# Substitutions in a minibinder designed against COA4

Target, COA4 from Lophotrochozoa: MSSSSQGNVVDDNDLDPVESSLQRIGCLEKHWAVQECYADHKDWRKCQTEVKDFRDCVSKSKKVDSPNSAVKH

Starting binder, 89 residues: DRVIRIIIRIIRRMIRLFRYFARRLRENGTSEEEFQREIDELADAAEEIVEEVEEEEEVTEEEKEIIYSATNYVIARFLAAFILLYNQQ

In silico complex, binder last:
């Protein structure tokens, strides 16, 4: 009752589900680079390198539960 | 007010694209070419929104900056969602 959303939301940290997934696979920084590039250029088409790097990072980590850079506490 | 309404329209359009893509992925799978096309459609949707905003004389330059920033943020988040979903297959 205290939250505005209920059910599907898992709110362990300040990260939303997409950011949490990206952090777990080690690609959150590349996502932020895309986001910063979009903010700087106002034209996502100028950010193809960042998008490619982000996509490659996610594709590499799909290969099973491989800990990309050993995300530990 | 009108800024918020425009942003909501953007989000609704992105949700439609995502749901359509997810359905196609579940039914037939998606080739890399089809996935790239979905990414291009996301980019095209963003460009259409920018064009609509540029044509609106009632929208101030400060309001345009807010809309562009929100659009870029939303598009980046949906891009991440598309990529995550595709790589689960």
């Amino acid at each position: 009752m205290s939250s505005s959303s209920q059910g599907n939301v898992v709110d362990d940290n300040d990260l939303d589900p997409v950011e949490s997934s990206l952090q777990r696979i080690g690609c959150l920084e590349k996502h932020w680079a895309v986001q910063e590039c979009y903010a700087d250029h106002k034209d996502w088409r100028k950010c193809q390198t960042e998008v490619k790097d982000f996509r490659d990072c996610v594709s590499k980590s799909k290969k099973v539960d491989s800990p990309n850079s050993a995300v530990k506490h | 007010d009108r800024v918020i309404r425009i942003i909501i329209r953007i989000i609704r359009r992105m949700i439609r694209l995502f749901r359509y893509f997810a359905r196609r992925l579940r039914e037939n799978g998606t080739s890399e070419e089809e996935f790239q096309r979905e990414i291009d459609e996301l980019a095209d949707a963003a460009e259409e929104i920018v064009e609509e905003v540029e044509e609106e004389e009632e929208v101030t330059e400060e309001e345009k900056e807010i809309i562009y920033s929100a659009t870029n943020y939303v598009i980046a988040r949906f891009l991440a969602a598309f990529i995550l979903l595709y790589n689960q297959q």

The site is mostly helical. Initially, binder helix 2 meets target Trp44, Arg45 and Arg55, while helix 3 runs across target Leu22, Gln35, Tyr38, Phe54 and Val58 and reaches the loop residues Asp16 and Lys42. All structures and binding outcomes here are in silico predictions, not measurements. Each mutant is compared with the parent sequence, the best design up to that point.

## Phe35 to Trp, Ile75 to Leu, Gln89 to Asp

The mutant combining Phe35 to Trp, Ile75 to Leu and Gln89 to Asp is predicted to lose affinity. In the parent, binder Phe35 lies against target Arg55, Ile75 grazes target Tyr38, and Gln89 has no stable partner. The mutant cannot be placed reliably, and no single substitution can be blamed.

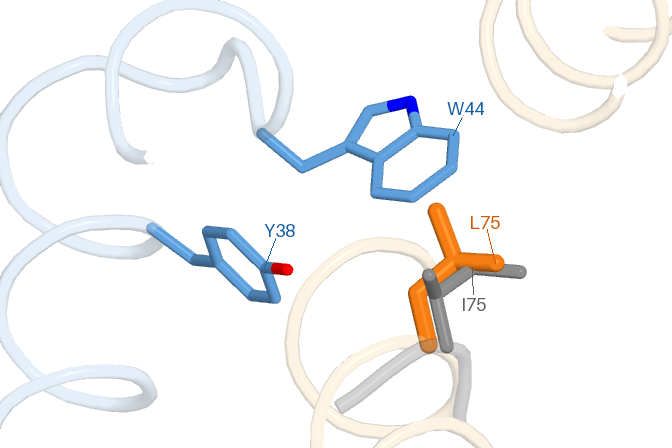
Ile75 to Leu near target Tyr38 and Trp44, with the old side chain gray, the new one orange and target residues blue. Only one of the repeated predictions is pictured each time, with dashes for its possible hydrogen bonds; the description keeps to bonds found in a majority of the models.

## Val53 to Glu

With Val53 to Glu, the modelled binder holds the target more firmly. Neither side chain at this helix 2 position makes a lasting target contact, so any effect is probably indirect. Elsewhere, binder Ile39 now meets target Arg55, and binder Glu47 hydrogen-bonds to target Tyr38. This mutant becomes the parent sequence.

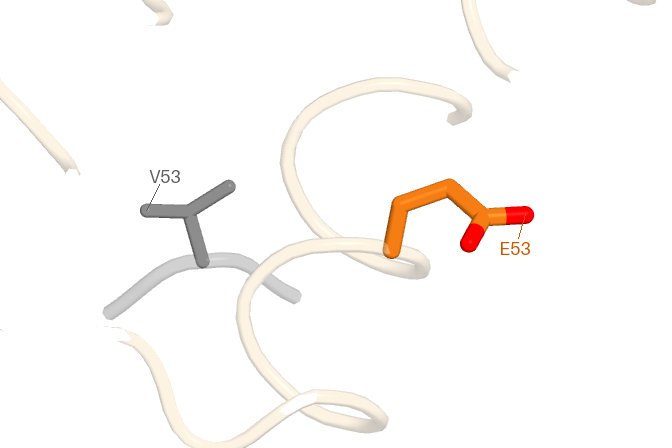
Val53 to Glu, with the old binder overlaid on the new pose and no target residue near enough to draw.

## Ala76 to Lys

With Ala76 to Lys applied, predicted binding is greatly reduced. The alanine, on helix 3, rests against target Gln35. A long, charged lysine probably cannot fit there, and no dependable pose emerges.

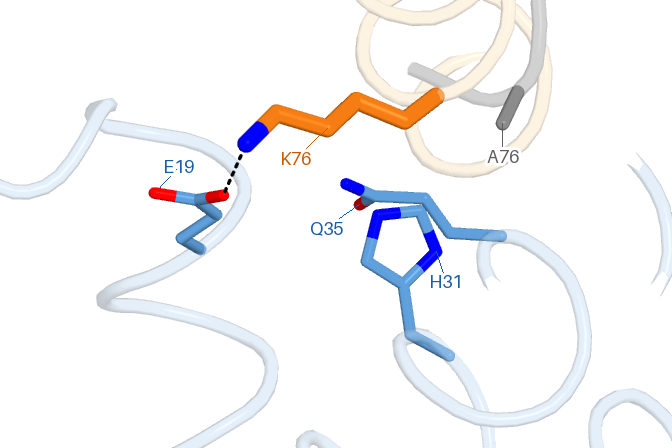
Ala76 to Lys near target Glu19, His31 and Gln35.

## Asn72 to Asp

With Asn72 to Asp in place, the binder is predicted to underperform the parent sequence. The helix 3 asparagine contacts target Tyr38. Aspartate keeps its size but adds a charge, and the uncertain pose leaves the cause unresolved.

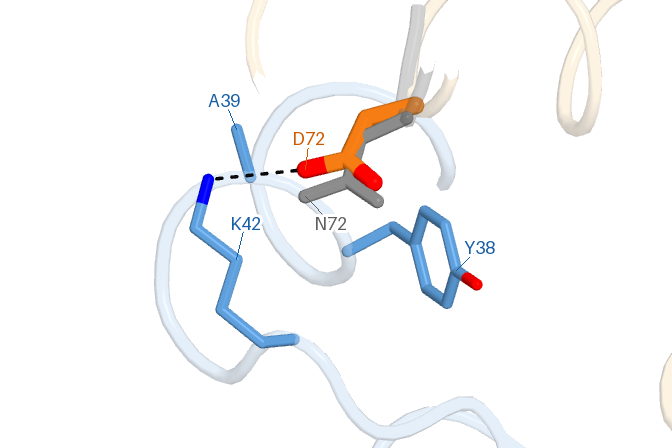
Asn72 to Asp near target Tyr38, Ala39 and Lys42.

## Ile39 to Val, Ala43 to Leu, Arg77 to Ile

The mutant with Ile39 to Val, Ala43 to Leu and Arg77 to Ile is expected to lose affinity. Binder Val39 gives up isoleucine's packing with target Trp44 and Arg55, while Leu43 stays on that tryptophan. Uncharged Ile77 forfeits salt bridges to target Asp16 and Glu19. These losses plausibly outweigh new contacts elsewhere, although their shares cannot be separated.

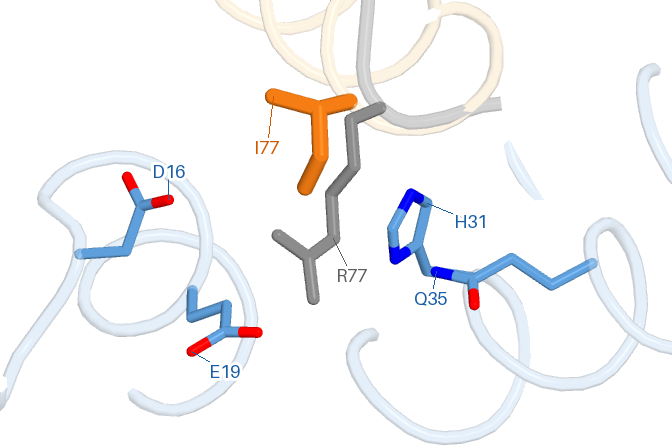
Arg77 to Ile near target Asp16, Glu19, His31 and Gln35.

## Ala43 to Ile

With Ala43 to Ile, the binder grips the target more firmly in the model. The larger helix 2 side chain keeps target Trp44 and also reaches Arg45, and binder Ala46 and Val50 join in against the tryptophan. Better burial of that ring probably offsets the lost hydrogen bond between binder Glu47 and target Tyr38. The substitution is carried forward.

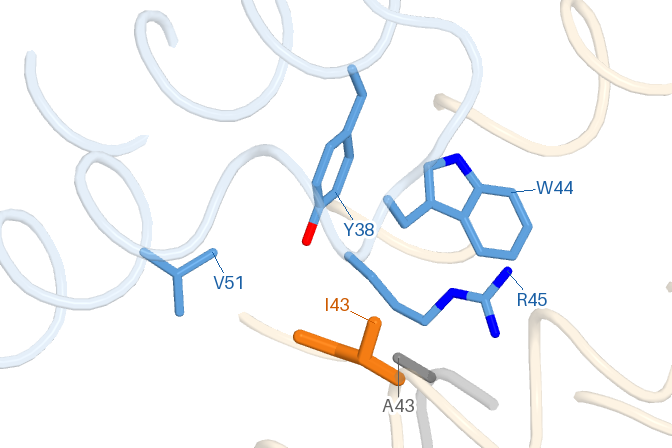
Ala43 to Ile near target Tyr38, Trp44, Arg45 and Val51.

## Ala81 to Asp, Asn87 to Glu, Gln88 to Leu

With Ala81 to Asp, Asn87 to Glu and Gln88 to Leu applied, predicted binding is greatly enhanced. All three lie on helix 3. Position 81 trades a glancing contact with target Val18 for a hydrogen bond to His31. Glu87 keeps asparagine's contact with target Val58 and adds a salt bridge to Arg55. Position 88, previously unengaged, now lies against target Val58 and Lys62.

The pose also shifts, with binder Gln36, Ile39 and Asp40 engaging target Trp44 as several helix 2 contacts with target Arg55 disappear. The three substitutions share the credit and enter the parent sequence.

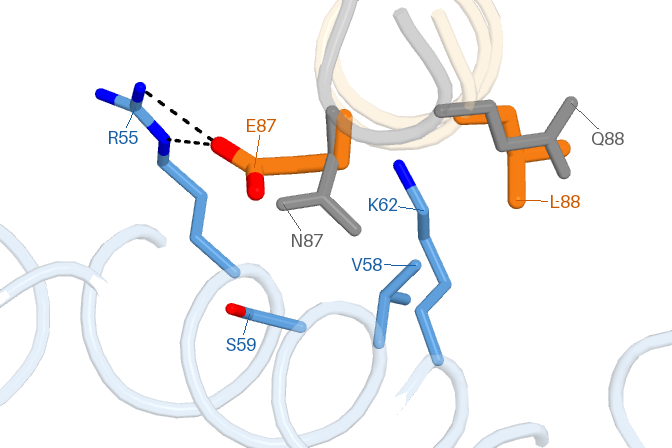
Asn87 to Glu and Gln88 to Leu near target Arg55, Val58, Ser59 and Lys62, with the old binder overlaid on the new pose.

## Phe18 to Tyr, Asn72 to Asp, Tyr73 to Leu

With Phe18 to Tyr, Asn72 to Asp and Tyr73 to Leu in place, the binder is predicted to outperform its parent. Binder Asp72 forms a salt bridge with target Lys42, which asparagine only brushed. Neither Tyr18, on helix 1, nor Leu73 makes steady target contact. Asp72 was unfavorable alone earlier, so its value may depend on the shifted pose or the accompanying substitutions. All three are retained.

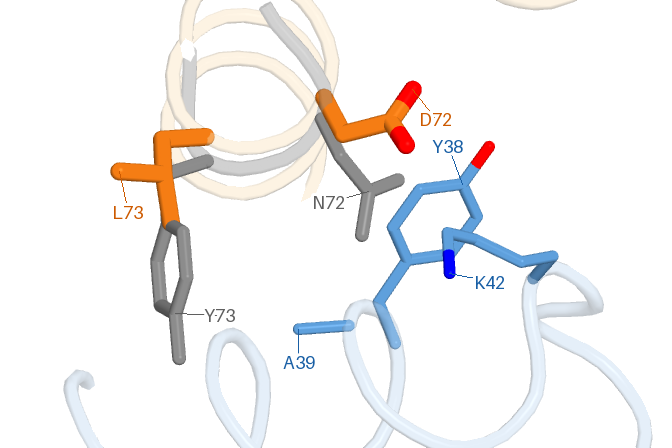
Asn72 to Asp and Tyr73 to Leu near target Tyr38, Ala39 and Lys42.

## Glu32 to Arg

The Glu32 to Arg mutant is predicted to lose much of its affinity. The helix 2 glutamate forms a salt bridge with target Arg55. Charge reversal probably turns attraction into repulsion, and no reliable pose remains.

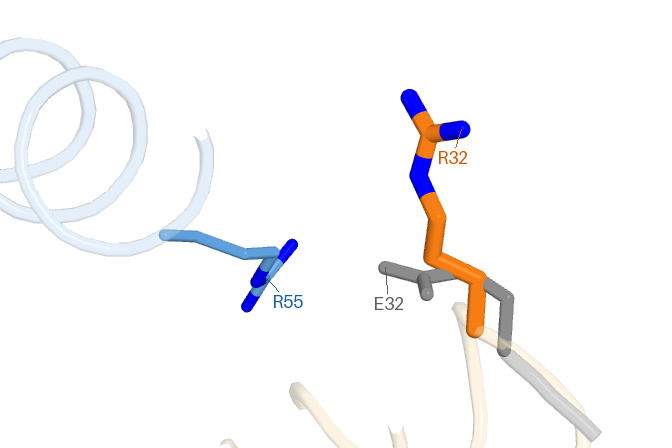
Glu32 to Arg near target Arg55.

## Glu87 to Arg

With Glu87 to Arg, the modelled binder holds the target far less firmly. Glu87 is the other acidic partner of target Arg55. An arginine here would face both that residue and target Lys62, which may explain why the binder finds no convincing placement.

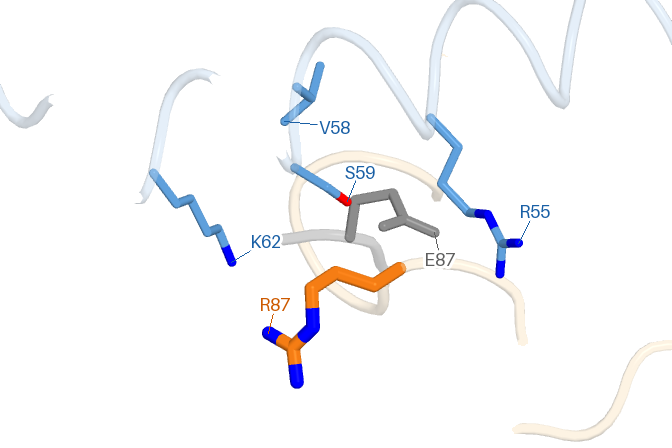
Glu87 to Arg near target Arg55, Val58, Ser59 and Lys62.

## Glu87 to Asn

With Glu87 to Asn applied, computed binding is sharply reduced. Restoring the shorter, neutral starting residue leaves the pose uncertain. Avoiding repulsion thus seems insufficient, and this parent appears to need glutamate's salt bridge to target Arg55.

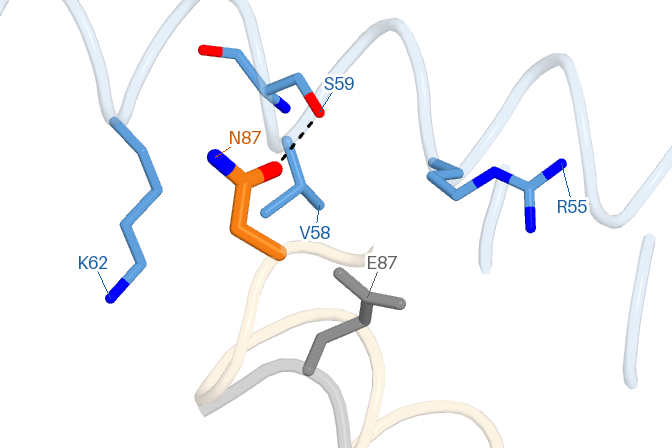
Glu87 to Asn near target Arg55, Val58, Ser59 and Lys62.

## Leu79 to Ile, Leu84 to Ile, Glu87 to Leu

With Leu79 to Ile, Leu84 to Ile and Glu87 to Leu in place, the binder is predicted to fall far below its parent. Binder Ile79 keeps target Tyr38 but loses Val34 and Trp44, and binder Ile84 loses target Val58, perhaps because isoleucine branches closer to the backbone. Leu87 preserves glutamate's packing but not its salt bridge. Any of these losses could contribute.

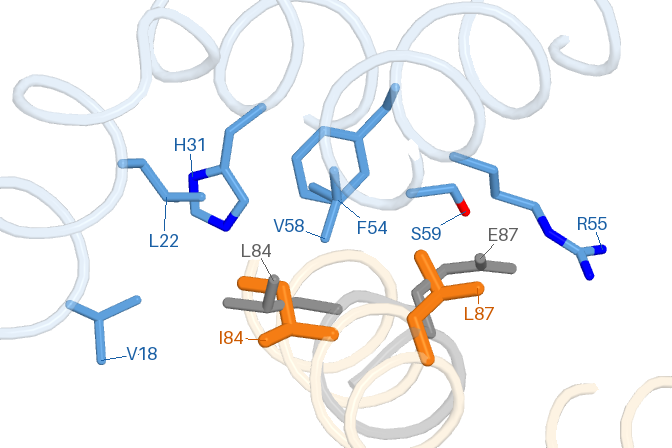
Leu84 to Ile and Glu87 to Leu near target Leu22, Phe54, Arg55 and Val58.

## Glu47 to Asp, Glu87 to Lys, Leu88 to Ile

The mutant with Glu47 to Asp, Glu87 to Lys and Leu88 to Ile is expected to lose substantial affinity. Its pose is unresolved. Binder Glu47 and Leu88 touch the target only lightly in the parent, making the positive lysine beside target Arg55 the likeliest cause.

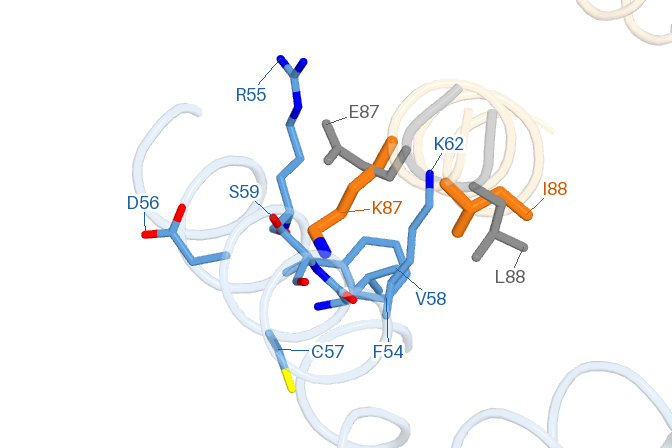
Glu87 to Lys and Leu88 to Ile near target Arg55, Val58 and Lys62, with the mutant overlaid on the parent's pose.

## Asp40 to Glu, Leu84 to Ile, Glu87 to Asn

With Asp40 to Glu, Leu84 to Ile and Glu87 to Asn, the binder's predicted hold is much weaker. In the parent, Asp40 hydrogen-bonds to target Trp44 and pairs with Arg45, while binder Leu84 covers target Leu22, Phe54 and Val58. No trustworthy pose forms, but Asn87 alone had that effect, so the other substitutions cannot be judged.

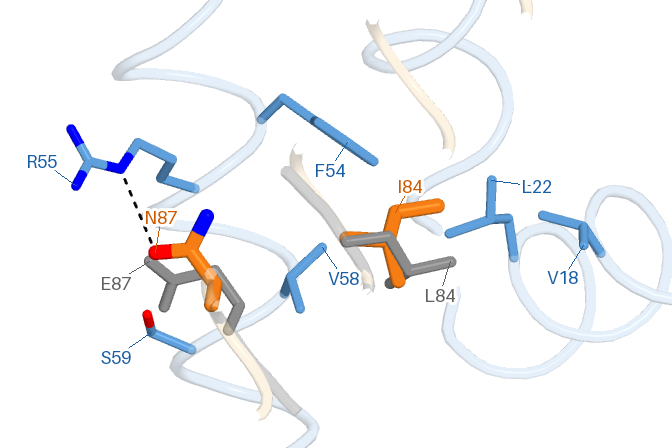
Leu84 to Ile and Glu87 to Asn near target Leu22, Phe54, Arg55 and Val58.

## Ile75 to Met, Leu84 to Val, Glu87 to Gln

With Ile75 to Met, Leu84 to Val and Glu87 to Gln applied, predicted binding is greatly reduced. Met75 replaces a contact partner of target Tyr38, Val84 shortens a hydrophobic side chain, and Gln87 keeps glutamate's length without its charge. The lost charge is a plausible cause, though the pose is too uncertain to tell.

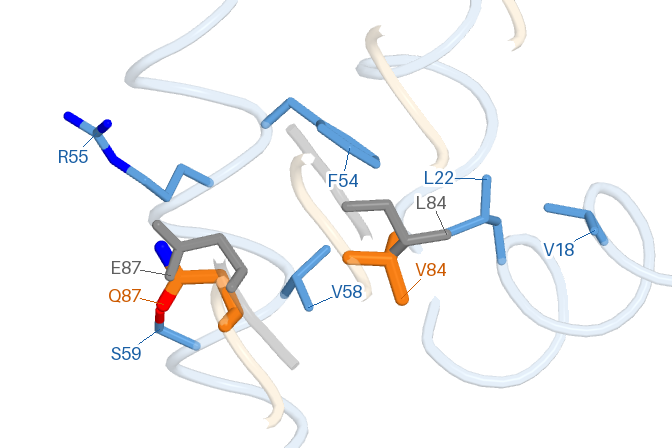
Glu87 to Gln and Leu84 to Val near target Leu22, Phe54, Arg55 and Val58.

## Ala76 to Gly

With Ala76 to Gly in place, the binder is predicted to perform far worse than its parent. Alanine nestles against target Gln35 and Tyr38, which glycine scarcely reaches, and glycine may also loosen the helix. Together with the lysine result, this suggests a space suited to a methyl group.

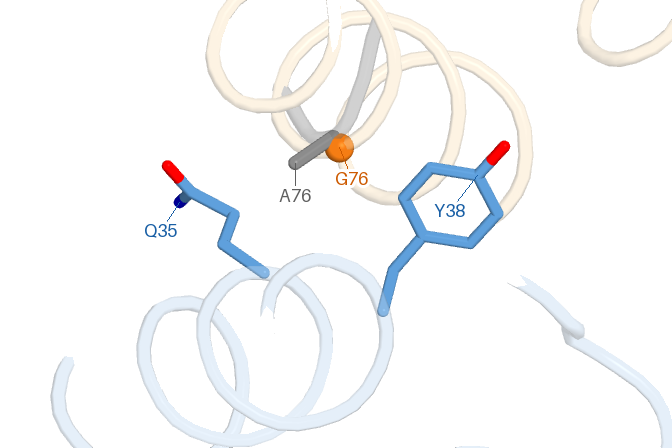
Ala76 to Gly near target Gln35 and Tyr38.

## Ile75 to Met

The Ile75 to Met mutant is predicted to keep roughly the parent's affinity. Both hydrophobic side chains lie against target Tyr38, so the earlier triple mutant containing Met75 probably suffered from its other substitutions. The parent retains Ile75.

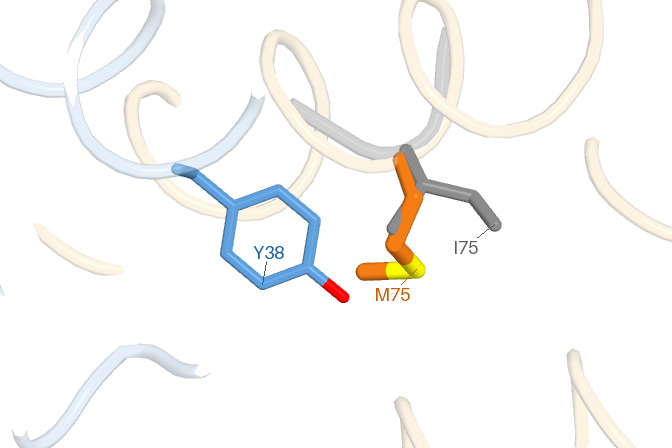
Ile75 to Met near target Tyr38.

## Arg77 to Tyr

With Arg77 to Tyr, the modelled binder holds the target much less firmly. Tyrosine replaces the salt bridges to target Asp16 and Glu19 with hydrogen bonds, and binder Asp81 loses its bond to target His31. As with isoleucine, a neutral side chain seems a poor match for this acidic pair.

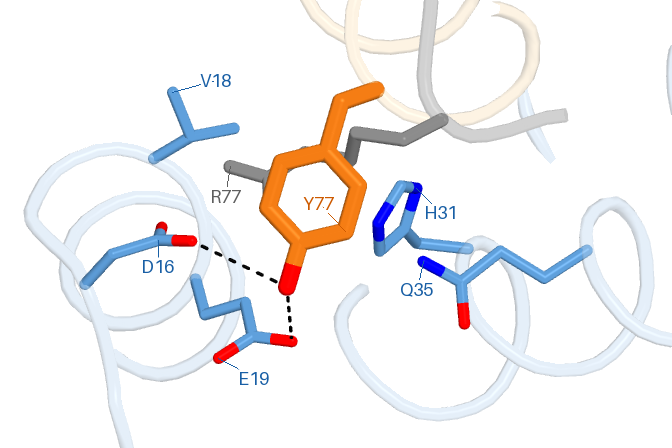
Arg77 to Tyr near target Asp16, Glu19, His31 and Gln35.

## Gln36 to Ala, Ala80 to Pro, Leu84 to Phe

With Gln36 to Ala, Ala80 to Pro and Leu84 to Phe applied, computed binding is strongly reduced. Binder Ala36 still meets target Trp44, while Pro80 and Phe84 add target Phe54 and Val18, respectively. However, binder Asp72 loses its salt bridge to target Lys42, and binder Arg77 loses packing. Proline may distort helix 3, but its effect is not isolated.

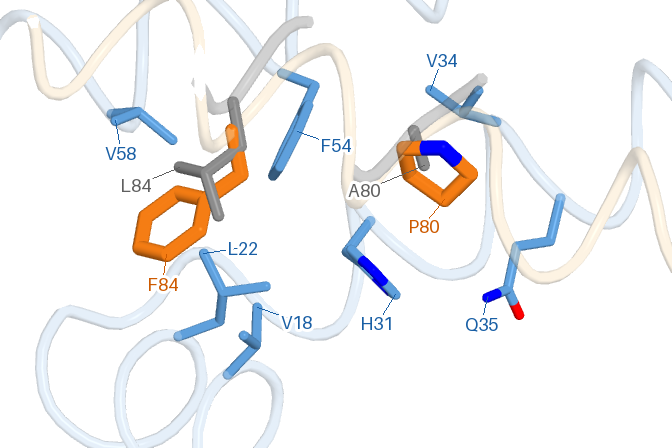
Leu84 to Phe and Ala80 to Pro near target Val18, Leu22, His31, Val34 and Phe54.

## Final design and interface requirements

The best design is the mutant that introduced Tyr18, Asp72 and Leu73, and it also inherits Ile43, Glu53, Asp81, Glu87 and Leu88. It is predicted to bind far better than the starting design, with a confidently modelled interface.

Final sequence: DRVIRIIIRIIRRMIRLYRYFARRLRENGTSEEEFQREIDELIDAAEEIVEEEEEEEEVTEEEKEIIYSATDLVIARFLADFILLYELQ

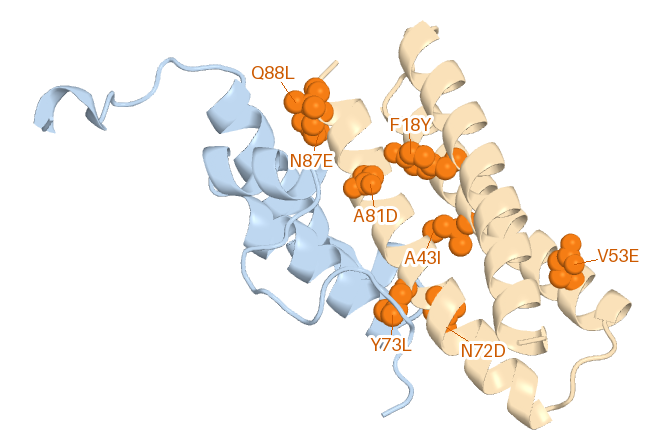
The final complex, with the target pale blue, the binder pale orange and side chains that differ from the start as orange spheres.

The predictions favor complementary charges around a hydrophobic center. Single substitutions most clearly support binder Glu32 and Glu87 against target Arg55, and binder Arg77 against target Asp16 and Glu19. Binder Asp40, Asp72 and Asp81 pair with target Arg45, Lys42 and His31, respectively, although their individual benefits are not established.

In the center, the predictions favor isoleucine at binder position 43 against target Trp44, alanine at 76, and isoleucine or methionine at 75 against target Tyr38. Binder Leu79 spans target Val34, Tyr38 and Trp44, while binder Ile83 and Leu84 cover the patch around target Phe54.

They disfavor positive charge at binder position 32 or 87, neutral residues at 77 or 87, and lysine or glycine at 76. Proline at 80 and replacements for Leu79 or Leu84 also warrant caution, though these appear only in combined mutants.